Nanobody replacements against a Ditylenchus destructor protein

The target was the RNA recognition motif domain-containing protein from Ditylenchus destructor, possibly a single domain of it.

Target sequence: MASIVVDNLSGTVTEDDLREEFSTYGKVTNIRLNNGSATIDFDTFKASQVAIGCMNNQELKGRLVHCHLQSTCNPSHAIH

Starting nanobody, numbered sequentially rather than by an antibody scheme: EVQLVESGGGLVQAGGSLRLSCVASGIITDSNLMAWYRQPPGNERDWVATIYRTITVYADSVKGRFTVSRDNAKNTLYLQMNSLEPEDTATYYCWDNRRRIWGQGTLVTVSS

The two are predicted to dock like this:
Amino acid sequence: MASIVVDNLSGTVTEDDLREEFSTYGKVTNIRLNNGSATIDFDTFKASQVAIGCMNNQELKGRLVHCHLQSTCNPSHAIH
Amino acid sequence: EVQLVESGGGLVQAGGSLRLSCVASGIITDSNLMAWYRQPPGNERDWVATIYRTITVYADSVKGRFTVSRDNAKNTLYLQMNSLEPEDTATYYCWDNRRRIWGQGTLVTVSS
């Protein structure tokens, strides 16, 4: 499991919008949406890499969003 | 206007293989995320596989049996489907994520 954070979301973005957009990058296992930011969990690290590569600095509902790996280390922390 | 045209569908017996093609009328590059989806009869369109640069990801139901690839010189996306099961019966669609366009679909029917 790998998580990404999506920042600078428009206030109009819903969890359904995120699920629709990010499901093309891999299997989404969870979404947590908080006021302008979301955490999206993928089942694989590869899926999270695709999502970041495609969506970082891209428009979602008219706003540029920023995507990055969640800033916590997991057991394999290398570590990226 | 760019169009996507899928081909290679047909009737195949369980355990068989098919290779689908999706030809784009415009240029595709490695930075262009491409995907395969499928719509089983009477059901919603489900994600199957994605290719972005050198990375491929697969839905659990097809992992180990399907392989997505592409030939950018031919503007073509491929889906190699092995060990087909009746549950793989669906119309298969190509998706260009950059352009947000679908192909018209190609029907795959897997008989037992």

All structures and outcomes here were computed rather than measured, and real binding may differ.

The first candidate carried R53K and T54D in the binder's CDR2, and ranked higher than the starting design. Neither position touched the target consistently before or after, and a hydrogen bond from the backbone of binder T56 to target K46 was lost. The contacts did not explain the gain. Both replacements were carried forward.

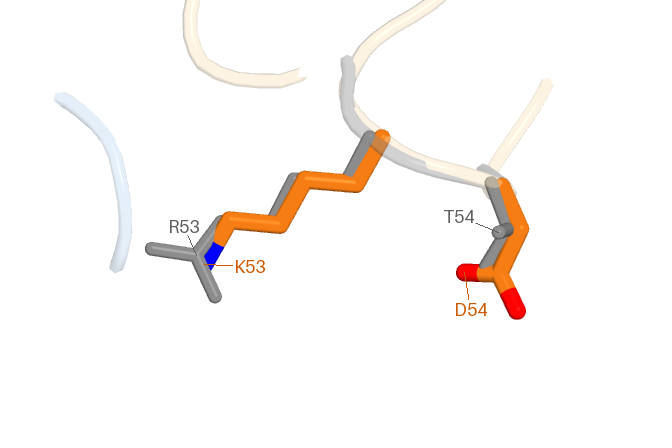
Close-up of R53K and T54D, with old side chains gray and new ones orange; target residues, blue in other close-ups, are too distant to be drawn. Here and below, any dashes link polar atoms that lie close in one sampled model; the description keeps to bonds found in a majority of the models.

K53R, D54S and T56K, all in CDR2, ranked lower than the best design so far. Binder positions 53 and 54 still had no lasting contact, and position 56 only grazed target K46 with either side chain. Removing an acid and adding a lysine near that target lysine may have been electrostatically unfavorable. The set was dropped.

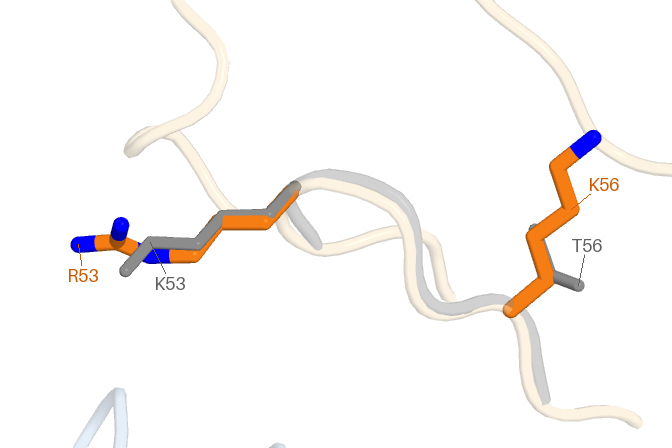
Close-up of T56K and K53R, with no target residue near enough to draw.

T50M in CDR2 with R100K in CDR3 was predicted to impair binding severely. Binder T50 had hydrogen-bonded to the backbone of target T24, and binder R100 had formed a salt bridge with target E21. The candidate could not be placed reliably on the target and was discarded. Methionine is longer than threonine and lacks its hydroxyl, a plausible cause, although the replacements were not separated here.

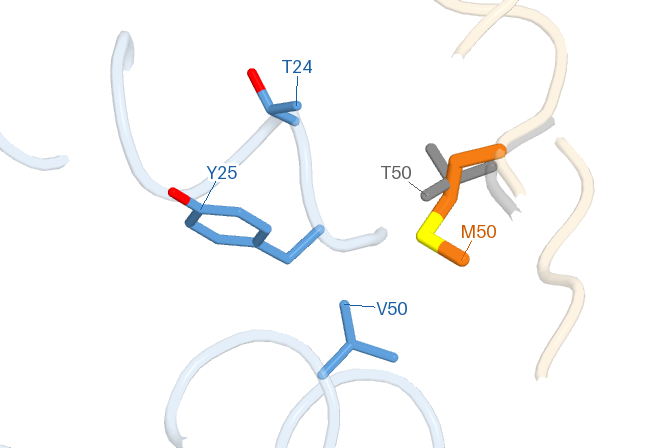
T50M, shown with target T24, Y25 and V50.

The CDR2 pair T50N and Y52I ranked far lower and was not kept. Binder Y52 had rested against target V50, G53 and C54, and hydrogen-bonded to the G53 backbone. Glycine leaves a shallow patch on a helix that can suit a flat ring better than a branched isoleucine. Asparagine may also have disturbed the bond to target T24, but the new complex was too uncertain to tell.

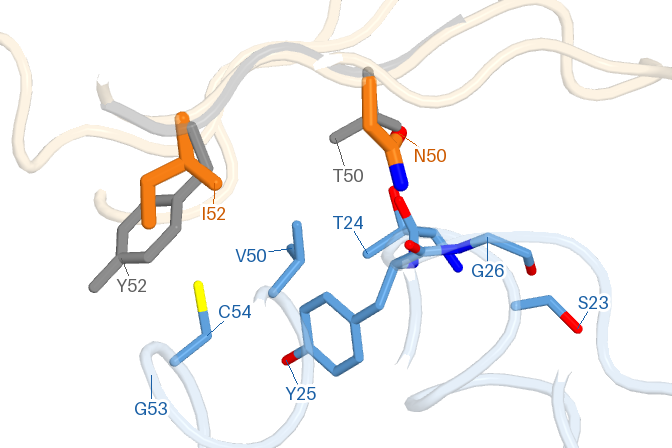
Y52I and T50N laid onto the earlier design's pose, with target residues including T24, V50, G53 and C54.

L33P in CDR1, together with Y52F and T56I in CDR2, was predicted to be very harmful. Binder L33 had leaned on target Y25 and C54, whereas binder T56 had only brushed target K46. No dependable arrangement emerged. Phenylalanine kept an aromatic ring while losing the hydroxyl, and proline may have distorted CDR1, but no single replacement could be blamed. None was retained.

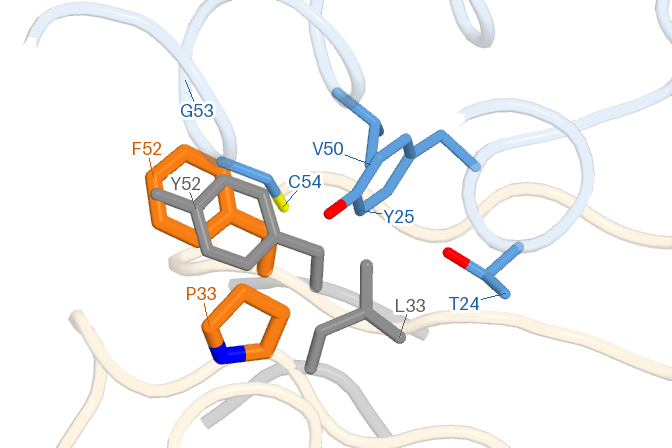
Y52F and L33P beside target T24, Y25, V50, G53 and C54.

A candidate with A35G in CDR1 and Y52R in CDR2 ranked much lower and was set aside. Its position on the target was unresolved. Binder A35 had made only slight contact with target T24, so the likelier cause was a flexible, charged arginine replacing the ring on the largely nonpolar helix patch, though glycine could also have loosened the binder.

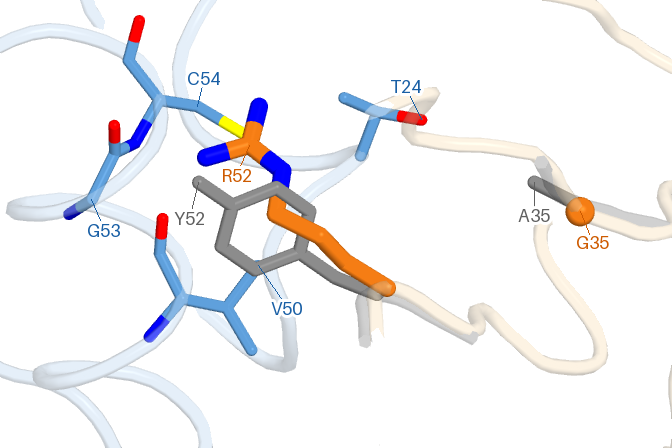
Y52R and A35G overlaid on the earlier design's pose, with target T24, V50, G53 and C54.

L33A in CDR1 and R100K in CDR3 were together predicted to improve binding. Binder A33 gave up leucine's contact with target Y25 and scarcely reached C54, while binder K100 kept the salt bridge to target E21. Elsewhere, binder N97 gained packing and a hydrogen bond with target Y25, and binder W47 lost its contact with target K27. The smaller alanine may have made room for CDR3 to reach the tyrosine. Both replacements were carried forward, and the tolerance of lysine here pointed to T50M as the earlier problem.

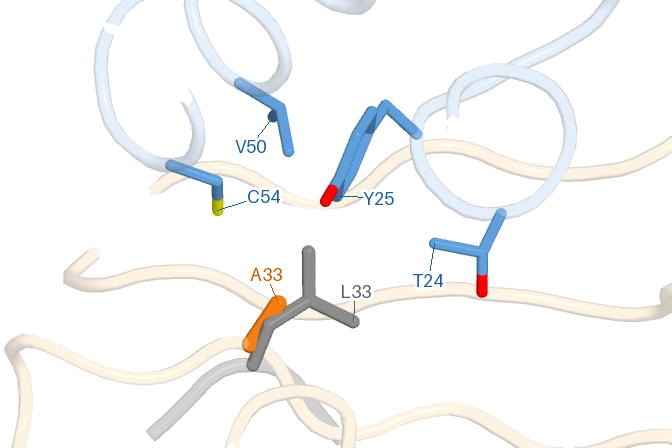
L33A, shown with target T24, Y25, V50 and C54.

Combining A35S, Y52V and R98E, one in each CDR, gave a candidate that ranked far below the best design so far. Binder A35 and R98 had been at the margins of target T24 and Q58, respectively. No trustworthy new contacts were available, but valine was probably too small to cover the surface under the tyrosine. The set was dropped.

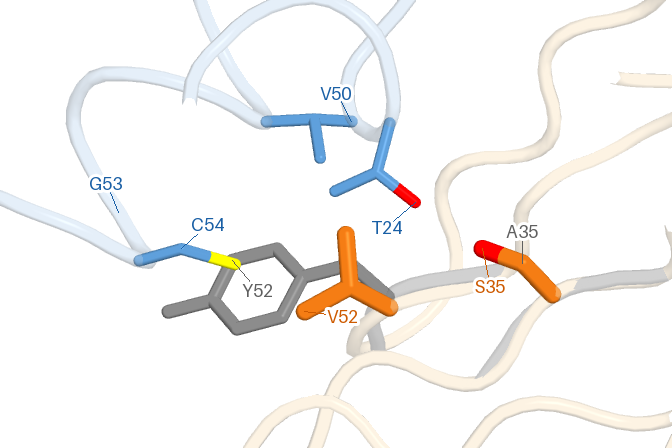
Y52V and A35S laid onto the earlier design's pose, near target T24, V50, G53 and C54.

A33Y in CDR1 with Y52L in CDR2 was predicted to be strongly harmful and was not adopted. The model did not settle on a bound arrangement. A bulky residue at binder position 33 may have crowded the space near target Y25 and C54, while leucine removed the ring from the neighboring patch.

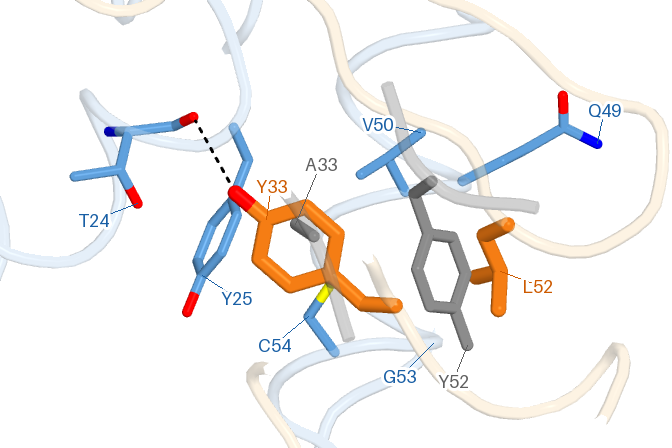
Y52L and A33Y with target residues including Y25, V50, G53 and C54.

Y52L, now with N97I and R98I in CDR3, ranked far lower. Binder L52 still lay against target V50 and G53 but lost C54 and the backbone hydrogen bond. Binder I97 touched target Y25 without hydrogen-bonding to it, and binder I98 lost the faint contact with target Q58. Aliphatic contact alone seemed a poor substitute for the ring and the polar bonds. The candidate was discarded.

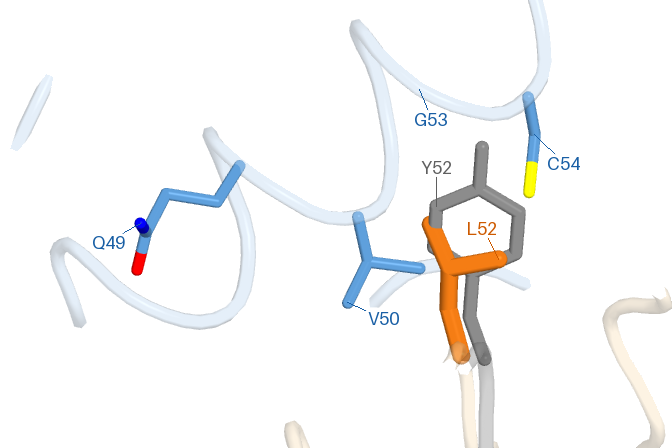
Y52L beside target Q49, V50, G53 and C54.

A33L in CDR1 and N97H in CDR3 were predicted to impair binding. The restored leucine contacted target T24, Y25 and C54. Histidine hydrogen-bonded to target E21 as well as Y25, and lay against T24 and Y25. These richer contacts did not explain the decline, although two larger side chains may have competed for room. The binder kept A33 and N97.

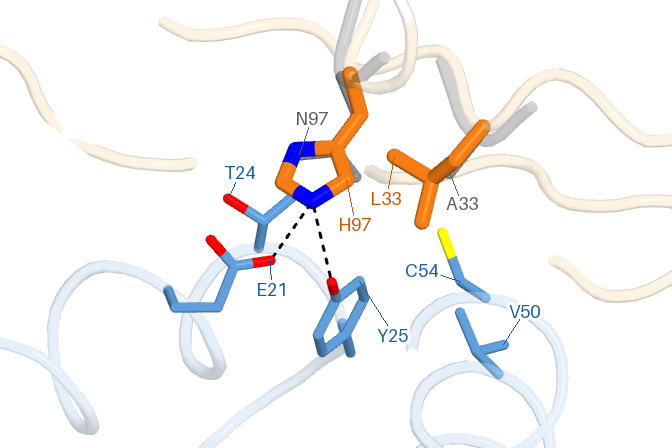
N97H and A33L with target E21, T24, Y25, V50 and C54.

With Y52R in CDR2 and R98S in CDR3, the next candidate ranked much lower and was dropped. It had no reliable placement. Since binder R98 had only skimmed target Q58, suspicion again fell on putting arginine over target V50, G53 and C54.

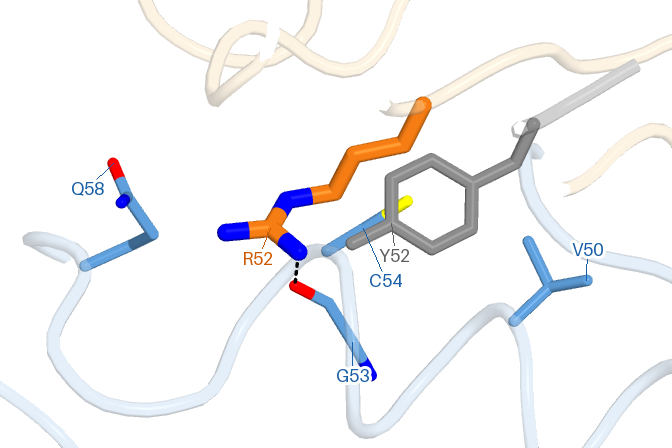
Y52R, shown with target V50, G53, C54 and Q58.

Y52T in CDR2 plus K100R in CDR3 was predicted to be very harmful, and neither was kept. The new interface was uncertain. Arginine at binder position 100 had already paired with target E21 in the starting design, so shrinking the ring at position 52 to threonine was the more probable cause.

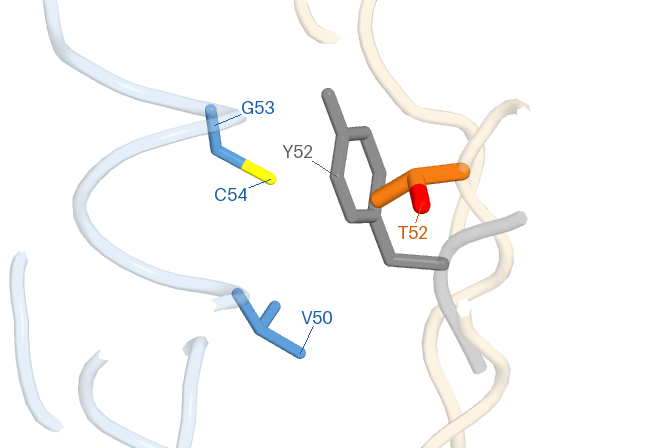
Y52T beside target V50, G53 and C54.

The CDR3 replacements N97L and K100I ranked far lower. The old side chains had supplied the hydrogen bond to target Y25 and the salt bridge to target E21, which hydrocarbon side chains cannot do. Losing both may explain why no convincing complex was predicted. The pair was set aside.

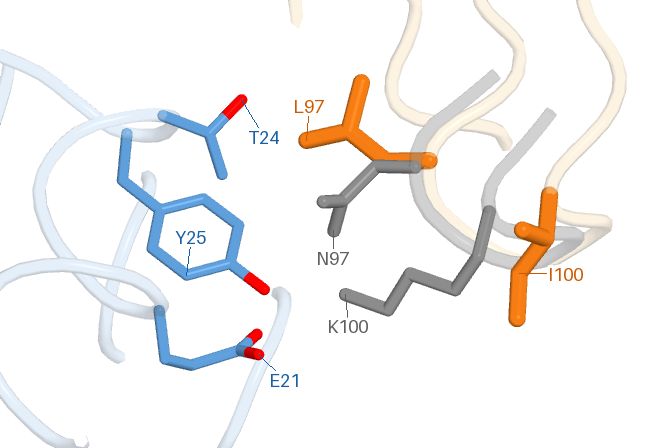
N97L and K100I with target E21, T24 and Y25.

I55P in CDR2, with W95P and N97S in CDR3, was predicted to impair binding greatly. Binder I55 had nestled against target K46, Q49 and V50, and binder W95 had lightly touched target T24. The candidate's orientation was unclear. Two prolines may have disrupted the binder's backbone, and serine may have been too short to reach target Y25. None was carried forward.

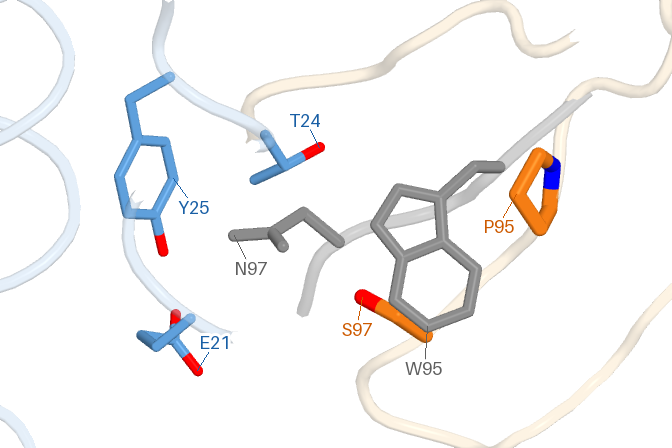
N97S and W95P overlaid on the earlier design's pose, with target E21, T24 and Y25.

A candidate bearing T50R in CDR2 and N97V and R98K in CDR3 ranked much lower and was discarded. Its contacts could not be assigned with confidence. Arginine was probably too long for threonine's place against the target T24 backbone, and valine could not reproduce the side-chain hydrogen bond to target Y25. R98K was a conservative change at the periphery.

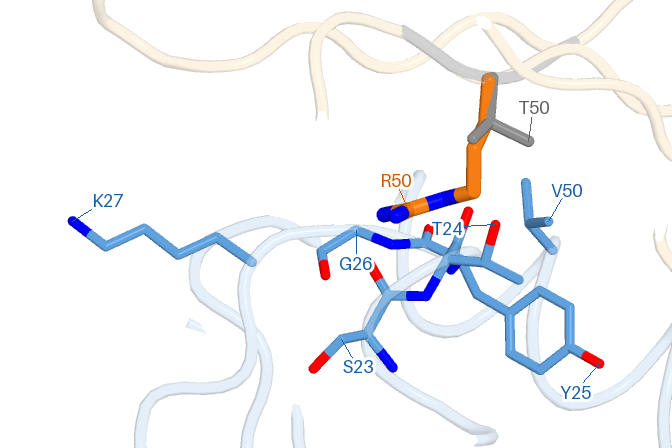
T50R laid onto the earlier design's pose, with target S23 through K27 and V50.

Y52H and I55W in CDR2, with K100Y in CDR3, were predicted to be severely harmful and were not retained. Together they put a smaller, more polar ring at the site facing target G53, added bulk near target K46 and V50, and removed the charge that had paired with target E21. Without a dependable model of the complex, any of these could have been responsible.

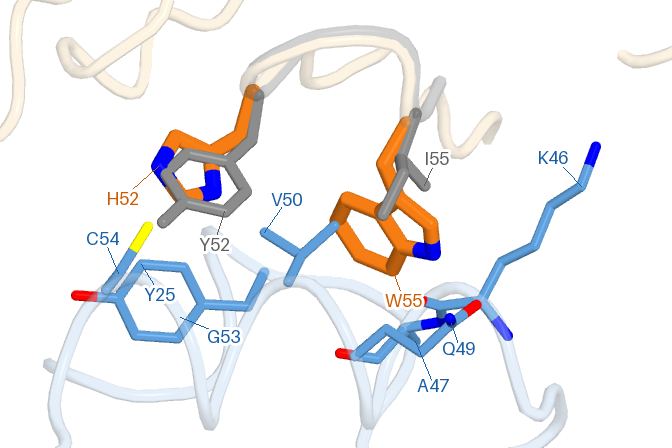
I55W and Y52H on the earlier design's pose, with target residues including K46, Q49, V50, G53 and C54.

D30N in CDR1, Y52W in CDR2 and N97D in CDR3 ranked higher and were kept. Binder position 30 had no stable target contact either way. Binder W52 covered target V50, G53 and C54 without tyrosine's hydrogen bond, suggesting that a broad aromatic face mattered more than that bond. Binder D97 preserved the packing and hydrogen bond with target Y25, although it brought a negative charge near target E21. The gain could not be assigned to one replacement.

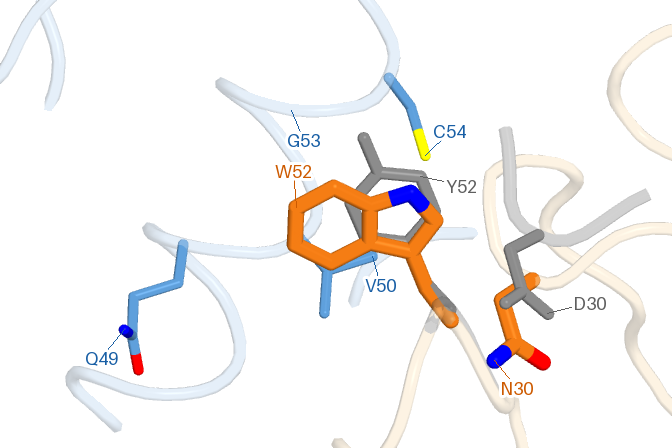
Y52W and D30N, shown with target Q49, V50, G53 and C54.

That candidate was the best overall. It carried D30N, L33A, Y52W, R53K, T54D, N97D and R100K, ranked far higher than the start, and had a confidently predicted interface.

Final sequence: EVQLVESGGGLVQAGGSLRLSCVASGIITNSNAMAWYRQPPGNERDWVATIWKDITVYADSVKGRFTVSRDNAKNTLYLQMNSLEPEDTATYYCWDDRRKIWGQGTLVTVSS

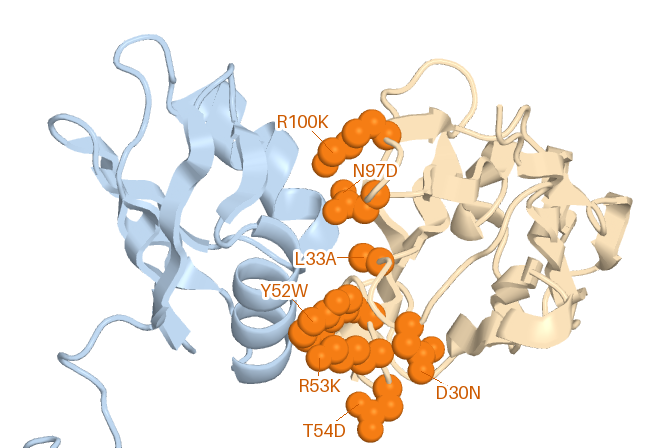
The whole final complex, with the target pale blue, the binder pale orange and side chains that differ from the start as orange spheres.

The predictions favored a large aromatic side chain, tryptophan or tyrosine, at binder position 52, covering target V50, G53 and C54. Nonpolar binder I55 and V57 continued that contact along the helix toward target K46 and A47. On the other target helix, they favored a small hydroxyl-bearing threonine at binder position 50 for the T24 backbone, a compact asparagine or aspartate at 97 for Y25, and a positive charge at 100 for E21. A small residue at binder position 33 appeared to leave room for position 97.

The binder's framework also took part, although these residues were never varied. Y37 and W47 hydrogen-bonded to target T24, and D60 formed a salt bridge with target K27 despite lying near target D43.

The predictions disfavored candidates with aliphatic, small or charged residues at binder position 52, any tested substitute for T50, purely hydrophobic residues at 97 or 100, or prolines in the binding loops. Every candidate combined several replacements, so these preferences remained inferences from recurring patterns.